# Side-chain replacements in a minibinder for ribosomal RNA large subunit methyltransferase H

The target is bacterial ribosomal RNA large subunit methyltransferase H.

Target sequence: MKLKLLAVGKIKREAFQNLADEYERRIRHFHPLEVVEIPDEKVNDRADIPKILEKEALRVEKQLKRDAYLIVLDEKGEQWSSVDLAWELGRLFQEPVSEIAFLIGGAFGIADSLKQQAKVRLSLSKLTLPHQLARVLTLEQLYRALTILKNVPYHHE

Starting binder sequence: MTLEEIQEYLERAFALARAEGEDDPEYQKKVEEYDEEANEIAEAIENGDDDEDEKHLQKAAKLVVDLIILAEDFKYEQEQKKKAEAAQ

Predicted starting complex, target first:
Amino acid sequence: MKLKLLAVGKIKREAFQNLADEYERRIRHFHPLEVVEIPDEKVNDRADIPKILEKEALRVEKQLKRDAYLIVLDEKGEQWSSVDLAWELGRLFQEPVSEIAFLIGGAFGIADSLKQQAKVRLSLSKLTLPHQLARVLTLEQLYRALTILKNVPYHHE
Amino acid sequence: MTLEEIQEYLERAFALARAEGEDDPEYQKKVEEYDEEANEIAEAIENGDDDEDEKHLQKAAKLVVDLIILAEDFKYEQEQKKKAEAAQ
């Protein structure tokens, strides 16, 4: 079982890269993690956004395994705490899936085709966050969830 | 993202955190502790320490994320309390 983070776009500032790298390192202490940056598209005309989203979706799909458990980050999704995420990860680790994939969209969001493929549309905040902050928040929440999962009280039998 | 932009997100994160537990003084005290850290960052930025802009950005970004998580954890705890009370 591998954890995968698919992010459409790049981190441009060292500050955010330093934070992301730190949490990636902490996560990898508990579990294998792959982070894949998906090239975003330049937007010259807002009328092109639907086509751009579909191009980004095709790139994302190439990085997904066919049996991937896809979780799409969406500010309008289900709001989960770190504890909620920990319980879901614990459940998924018992299931026959080869990867759990978190998807962070680019500046204009995520194509409807990917939202329809997702097993969960997840919100980690009510705030609309720019890509770099969303990436740091997702990584920190994933790290916190893994620490909670390791500390889940022992269940009798 | 600029220092000005991250300061705007920090203000939004504080607004979120304060609103989530407005009636809980101990929670509000935790939020106030972050406010002191935010003021220290703002003062460092105003003092024109441009050589450390990236360091200030990193601290501010971490604070935004921490405030969001504080608010979500408090919300979760309040929801668990309501469920426990309803089950009685």
């Amino acid at each position: 079982m591998k954890l995968k983070l698919l992010a459409v776009g790049k981190i441009k500032r060292e500050a955010f890269q330093n934070l992301a790298d730190e949490y990636e390192r902490r996560i990898r202490h508990f579990h294998p993690l792959e982070v894949v940056e998906i090239p975003d598209e330049k937007v010259n005309d807002r009328a092109d956004i639907p086509k751009i989203l579909e191009k980004e979706a095709l790139r994302v799909e190439k990085q997904l395994k066919r049996d991937a458990y896809l979780i799409v980050l969406d500010e309008k999704g289900e709001q989960w705490s770190s504890v909620d995420l920990a319980w879901e990860l614990g459940r998924l680790f018992q299931e026959p899936v080869s990867e759990i994939a978190f998807l962070i969209g680019g500046a204009f969001g995520i194509a409807d085709s990917l939202k329809q493929q997702a097993k969960v549309r997840l919100s980690l905040s009510k705030l609309t966050l720019p890509h770099q902050l969303a990436r740091v928040l997702t990584l920190e929440q994933l790290y916190r969830a893994l620490t909670i999962l390791k500390n889940v009280p022992y269940h009798h039998e | 993202m600029t220092l000005e932009e991250i300061q705007e997100y920090l203000e939004r994160a504080f607004a979120l955190a304060r609103a989530e537990g407005e009636d809980d003084p101990e929670y509000q005290k935790k939020v106030e502790e972050y406010d002191e850290e935010a003021n220290e960052i703002a003062e460092a930025i105003e003092n024109g320490d441009d050589d450390e802009d990236e360091k200030h950005l990193q601290k501010a970004a971490k604070l935004v994320v921490d405030l969001i998580i504080l608010a979500e954890d408090f919300k979760y705890e309040q929801e668990q309390k309501k469920k426990a009370e309803a089950a009685q």

All structures and binding outcomes described here are computed predictions, and none comes from a laboratory measurement.

## Round 1: D66H

In the starting design, D66 on the binder's third helix lies close to the target's E140, so two negative charges face each other. With the replacement D66H, the design is predicted to bind better.

The histidine forms hydrogen bonds with target Y23, E140 and H156, and also rests against H156. The gain probably comes from both removing a repulsion and supplying a partner for these polar groups. D66H is carried forward in the best design so far.

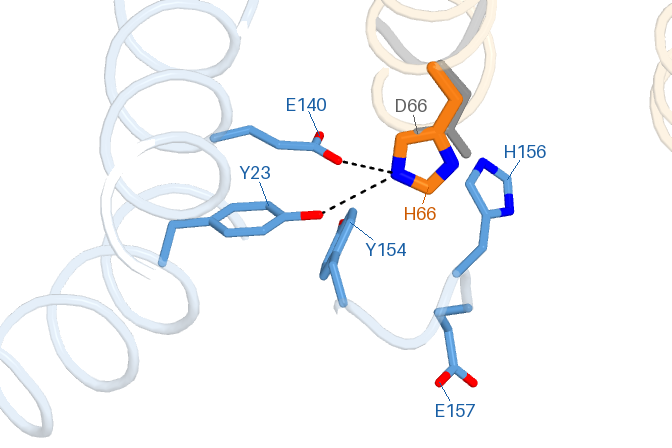
Binder replacement D66H, with the old side chain in gray, the new one in orange, and target Y23, E140, Y154, H156 and E157 in blue. These views use one predicted model apiece and draw its polar contacts as dashes; the text counts only contacts that most of the models share.

## Round 2: L57I

Binder L57, also on helix 3, sits against target R13, A15 and F16. Exchanging it for its isomer, L57I, leaves predicted binding about the same.

Isoleucine reaches the same residues, which suggests that this patch tolerates different branching in a hydrophobic side chain. Leucine stays.

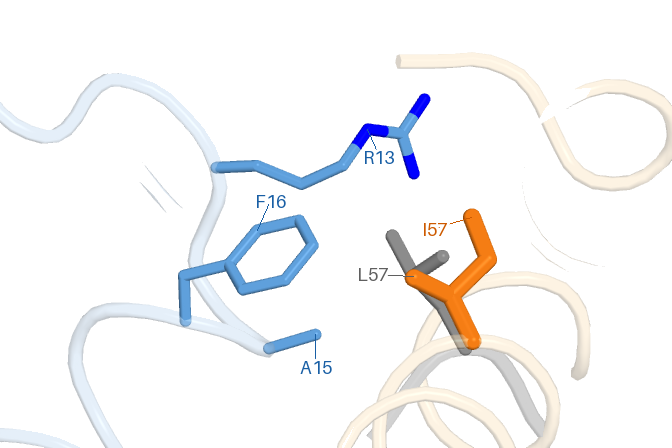
Binder replacement L57I beside target R13, A15 and F16.

## Round 3: E54A

E54, on binder helix 3, forms a salt bridge with target R13 and a hydrogen bond to the backbone of A15, while touching the similarly charged E14. Shortening it with E54A is computed to be strongly unfavorable.

Alanine only grazes target A15. The salt bridge and hydrogen bond appear to be worth much more than any relief from the repulsion with E14, and the glutamate is retained.

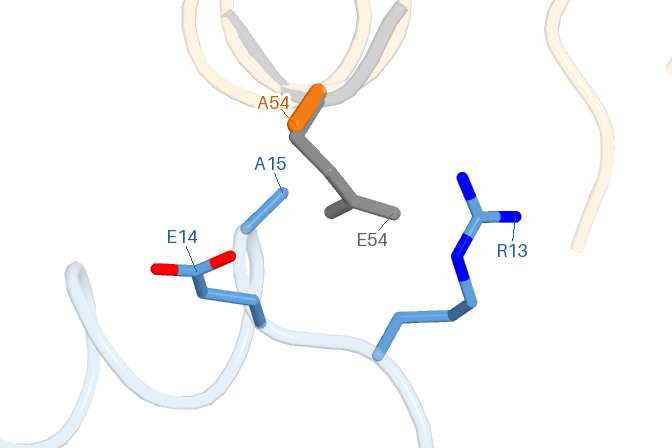
Binder replacement E54A with target R13, E14 and A15.

## Round 4: Q58E

One helical turn along, binder Q58 touches target A15 and L19 and forms a hydrogen bond with N18. Q58E introduces a negative charge, and it is expected neither to help nor to hurt.

Glutamate has nearly the shape of glutamine and preserves these contacts, including the hydrogen bond. The charge seems to add little, and the replacement is not adopted.

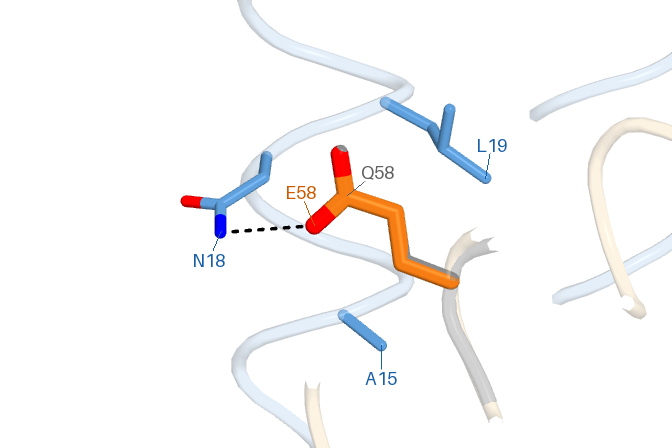
Binder replacement Q58E near target A15, N18 and L19.

## Round 5: M1Y

The binder's first residue, M1, lies in a loop against target F16, P130 and L133 and makes a backbone hydrogen bond to R13. With M1Y, the modelled interface deteriorates sharply.

Tyrosine keeps the same partners, so the local contacts do not explain the loss. Elsewhere, binder Y9 parts from target L129 and binder R12 from target L127, perhaps because the rigid ring shifts the adjoining first helix. Methionine remains.

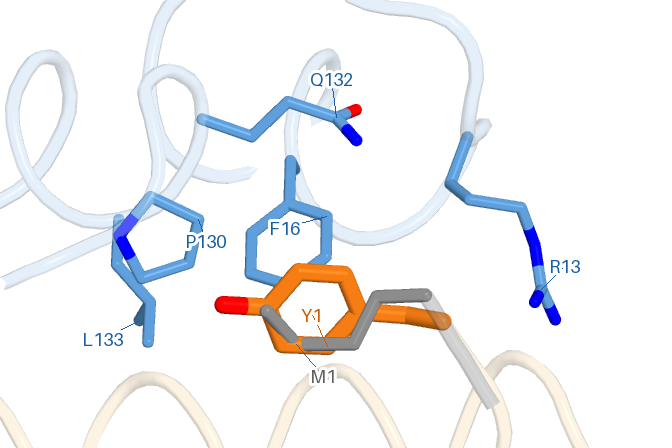
Binder replacement M1Y among target R13, F16, P130, Q132 and L133.

## Round 6: H66E

In the best design so far, binder H66 forms hydrogen bonds with target Y23, E140 and H156. H66E puts an acidic residue at this position again, and the variant is predicted to bind worse.

The hydrogen bonds disappear, and the new carboxylate lies near target E140. Both aspartate and glutamate thus fare worse than histidine, which points to charge more than side-chain length as the difficulty. H66 is kept.

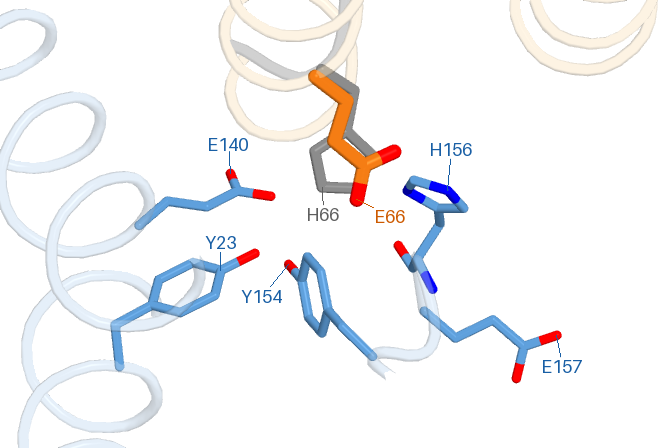
Binder replacement H66E with target Y23, E140, Y154, H156 and E157.

## Round 7: Y9T

Y9, on binder helix 1, lays its ring against a nonpolar patch formed by target L129, P130 and L133. The smaller side chain introduced by Y9T is expected to hurt.

Threonine scarcely reaches L129 and L133. Binder M1 and I6 also lose touch with target L133, as does binder R12 with target L127. The tyrosine probably both covers the patch and helps seat its helix, and it stays in the design.

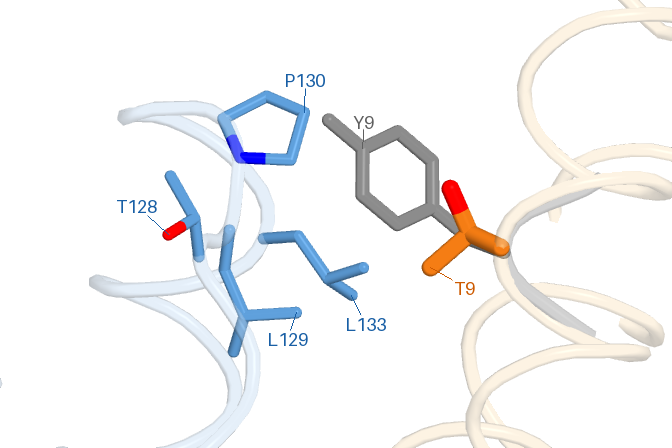
Binder replacement Y9T facing target T128, L129, P130 and L133.

## Round 8: E20Y

E20, in a binder loop, forms a salt bridge with target K126. The replacement E20Y is computed to be roughly neutral.

Tyrosine finds no lasting partner, and the contacts of binder L16 with target K126 and binder I68 with target S125 also lapse. The salt bridge may contribute little, as is common for charge pairs accessible to water. E20Y is set aside.

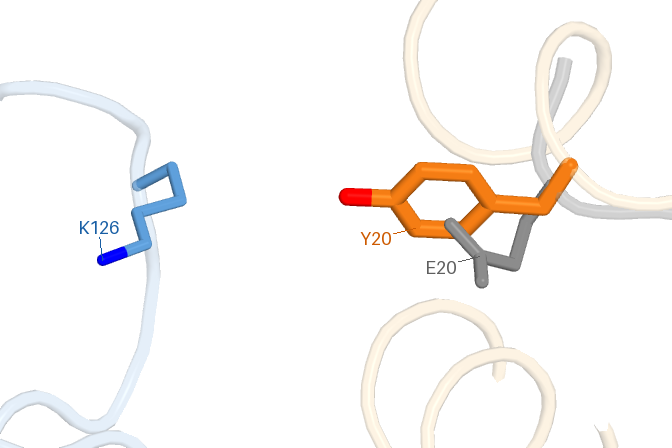
Binder replacement E20Y and target K126.

## Round 9: M1W

M1W places tryptophan where the binder's methionine meets target F16, P130 and L133. This design is predicted to bind much worse.

Tryptophan retains those contacts and the backbone hydrogen bond to target R13, and it also leans against R13. However, binder V64 loses target L133, and binder E72 loses a hydrogen bond to target Q79. As with tyrosine, a bulky ring may disturb the fit elsewhere in a way that flexible methionine does not. M1 is retained.

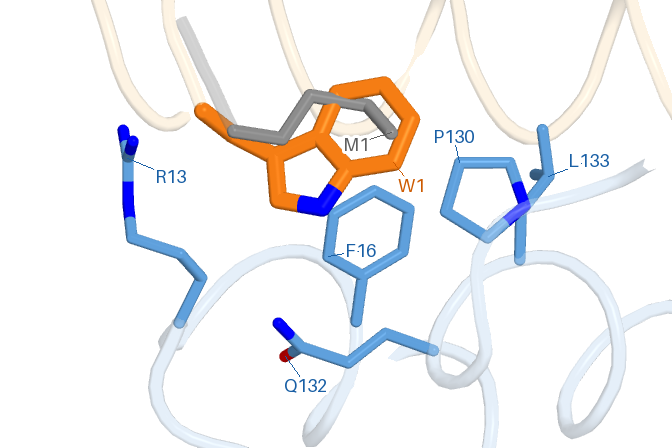
Binder replacement M1W among target R13, F16, P130, Q132 and L133.

## Round 10: L57Q

L57Q substitutes a polar amide for the binder leucine that contacts target R13, A15 and F16. The modelled interface deteriorates greatly.

Glutamine makes only a glancing contact with A15. Binder E54 loses its salt bridge with target R13, binder Q58 loses its hydrogen bond to target N18, and binder I6 trades target L133 for F16. Since isoleucine is tolerated, a hydrophobic residue at 57 probably steadies the surrounding polar interactions. The replacement is discarded.

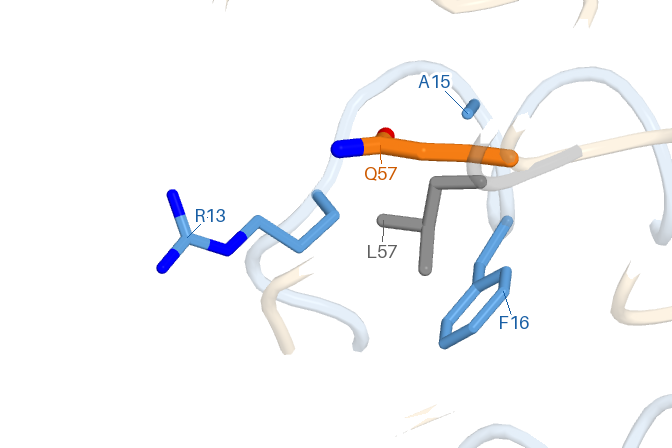
Binder replacement L57Q beside target R13, A15 and F16.

## Round 11: L57V

L57V puts a shorter hydrocarbon side chain in place of the same binder leucine, against target R13, A15 and F16. Predicted binding is essentially unchanged.

Valine maintains these contacts, and binder D53 gains a salt bridge with target R13 without evident net benefit. Among the residues tried here, hydrophobic character seems to matter more than exact size. The best design so far keeps leucine.

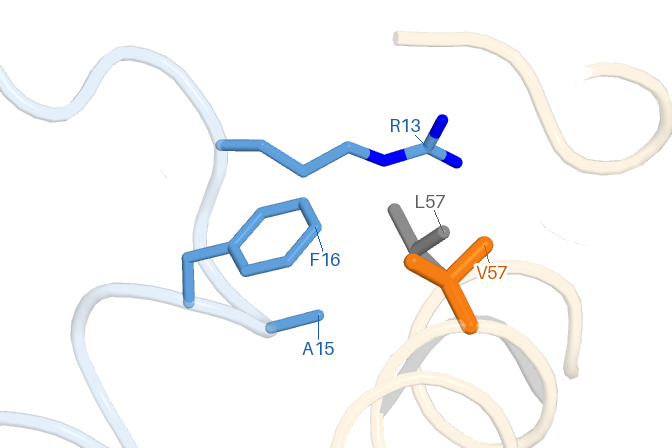
Binder replacement L57V with target R13, A15 and F16.

## Round 12: I6W

I6, on binder helix 1, touches target L133. Enlarging it with I6W is computed to be highly unfavorable.

Tryptophan spreads over target F16, P130 and L133, and binder Y9 gains a hydrogen bond to the backbone of target T128. Meanwhile, binder M1 loses F16 and L133, and binder I68 loses target L129. The ring appears to win its contacts by displacing residues that already fit well. Isoleucine stays.

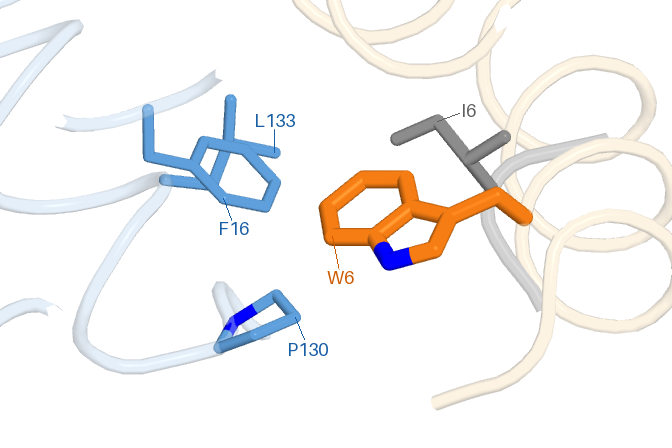
Binder replacement I6W against target F16, P130 and L133.

## Round 13: I69Y

I69, on binder helix 3, nestles among target L137, E140, Q141 and R144. The replacement I69Y is expected to hurt substantially.

Tyrosine contacts only R144. Farther away, binder M1 and I6 separate from target L133, and binder R12 from target L127. The site is probably too confined for the ring, so that accommodating it changes how the binder sits. I69 is kept.

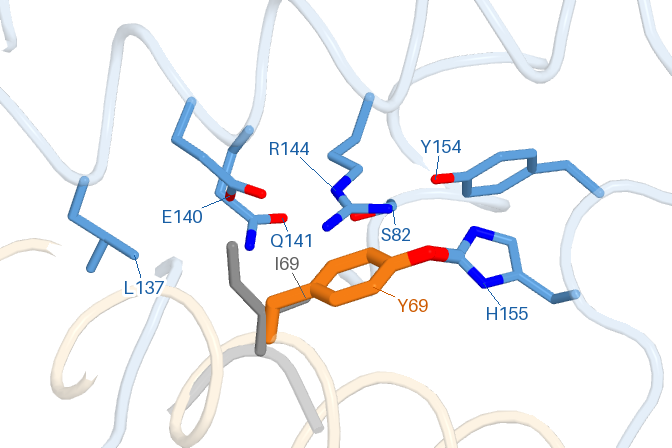
Binder replacement I69Y with target S82, L137, E140, Q141, R144, Y154 and H155.

## Round 14: L16R

L16, on binder helix 1, lies against target K126 and L127. With L16R, the design is predicted to bind about as well as before.

Arginine still touches K126, although both are positively charged. Binder R12 loses target L127, and binder E20 loses its salt bridge with K126. Together with round 8, this suggests that the area around the K126 side chain is forgiving. L16R is not carried forward.

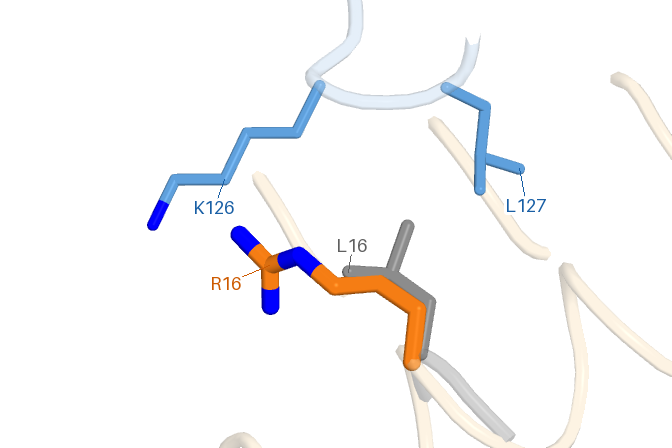
Binder replacement L16R near target K126 and L127.

## Round 15: Q58I

Binder Q58 contacts target A15 and L19 and shares a hydrogen bond with N18. Making it nonpolar with Q58I is computed to be unfavorable.

Isoleucine touches only A15. Binder V64 also loses target L133, while binder I6 gains target F16. Given that glutamate is tolerated, position 58 probably needs the reach to meet L19 and a polar tip for N18. Glutamine remains.

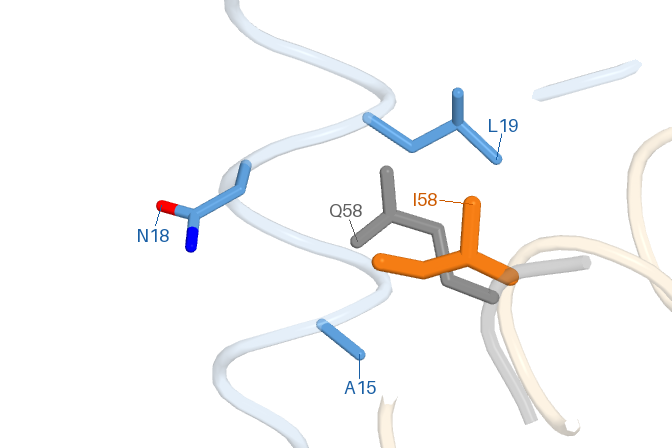
Binder replacement Q58I beside target A15, N18 and L19.

## Round 16: Y76V

Y76, toward the far end of binder helix 3, rests on target S81, V83 and D84. With Y76V, the modelled interface improves.

Valine contacts target Q79, W80 and S81. Binder E72 now touches target S125 and forms a hydrogen bond to the backbone of K126, and binder H66 settles against target E140. Binder M1 gives up target L133, and binder L16 gives up target K126 and L127. The smaller side chain may let helix 3 sit more snugly, outweighing those losses. Y76V joins D66H in the best design so far.

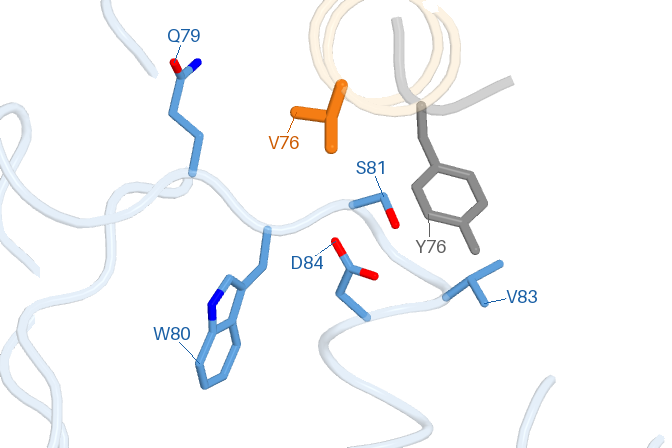
Binder replacement Y76V with target Q79, W80, S81, V83 and D84.

## Round 17: Q58E

In the design carrying D66H+Y76V, binder Q58 still touches target A15 and L19 and forms a hydrogen bond with N18. Q58E in this setting makes no appreciable difference to predicted binding.

As in round 4, glutamate reproduces the contacts of glutamine, again suggesting that shape and hydrogen bonding count for more than charge here. Q58 is retained.

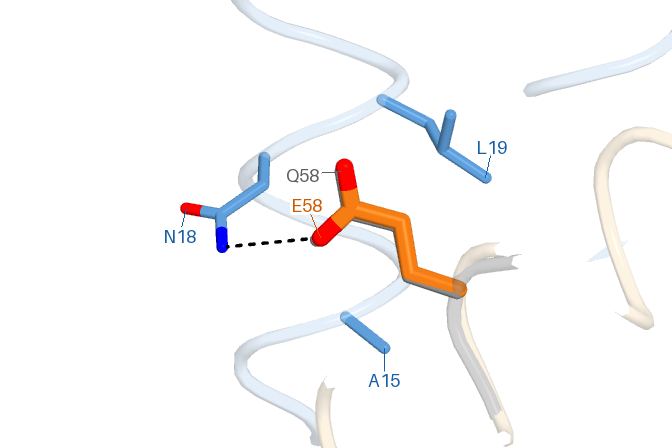
Binder replacement Q58E with target A15, N18 and L19.

## The resulting design and what the target favors

The best design overall carries D66H+Y76V and is predicted to bind much better than the starting design, with an interface that is modelled with confidence.

Final binder sequence: MTLEEIQEYLERAFALARAEGEDDPEYQKKVEEYDEEANEIAEAIENGDDDEDEKHLQKAAKLVVHLIILAEDFKVEQEQKKKAEAAQ

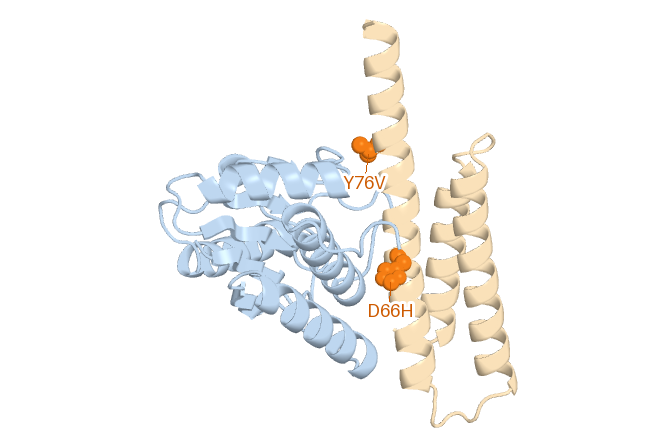
The whole final complex, with the target in pale blue, the binder in pale orange, and the side chains that differ from the start as orange spheres.

The predictions favor a binder that covers the target's nonpolar surface with closely fitting side chains. Around target F16, L129, P130 and L133, this means a flexible methionine at binder position 1, a modest aliphatic residue at 6 and a large side chain such as tyrosine at 9. On binder helix 3, position 57 accepts leucine, isoleucine or valine, and position 69 suits isoleucine. Binder A61, V64, V65 and I68 extend this contact surface, although no round tests them.

Among the binder's polar positions, the predictions favor glutamate at 54 to pair with target R13, glutamine or glutamate at 58 to reach target N18, and histidine at 66 to form hydrogen bonds with target Y23 and E140. Farther along, compact valine is preferred to tyrosine at 76. Binder positions 16 and 20 appear to matter less.

The predictions argue against large aromatic residues at binder positions 1, 6 and 69, shortening at 9 or 54, a polar residue at 57, a branched nonpolar one at 58, and a negative charge at 66. They also favor judging each replacement across the whole interface, because a side chain can gain contacts of its own while its neighbors lose theirs.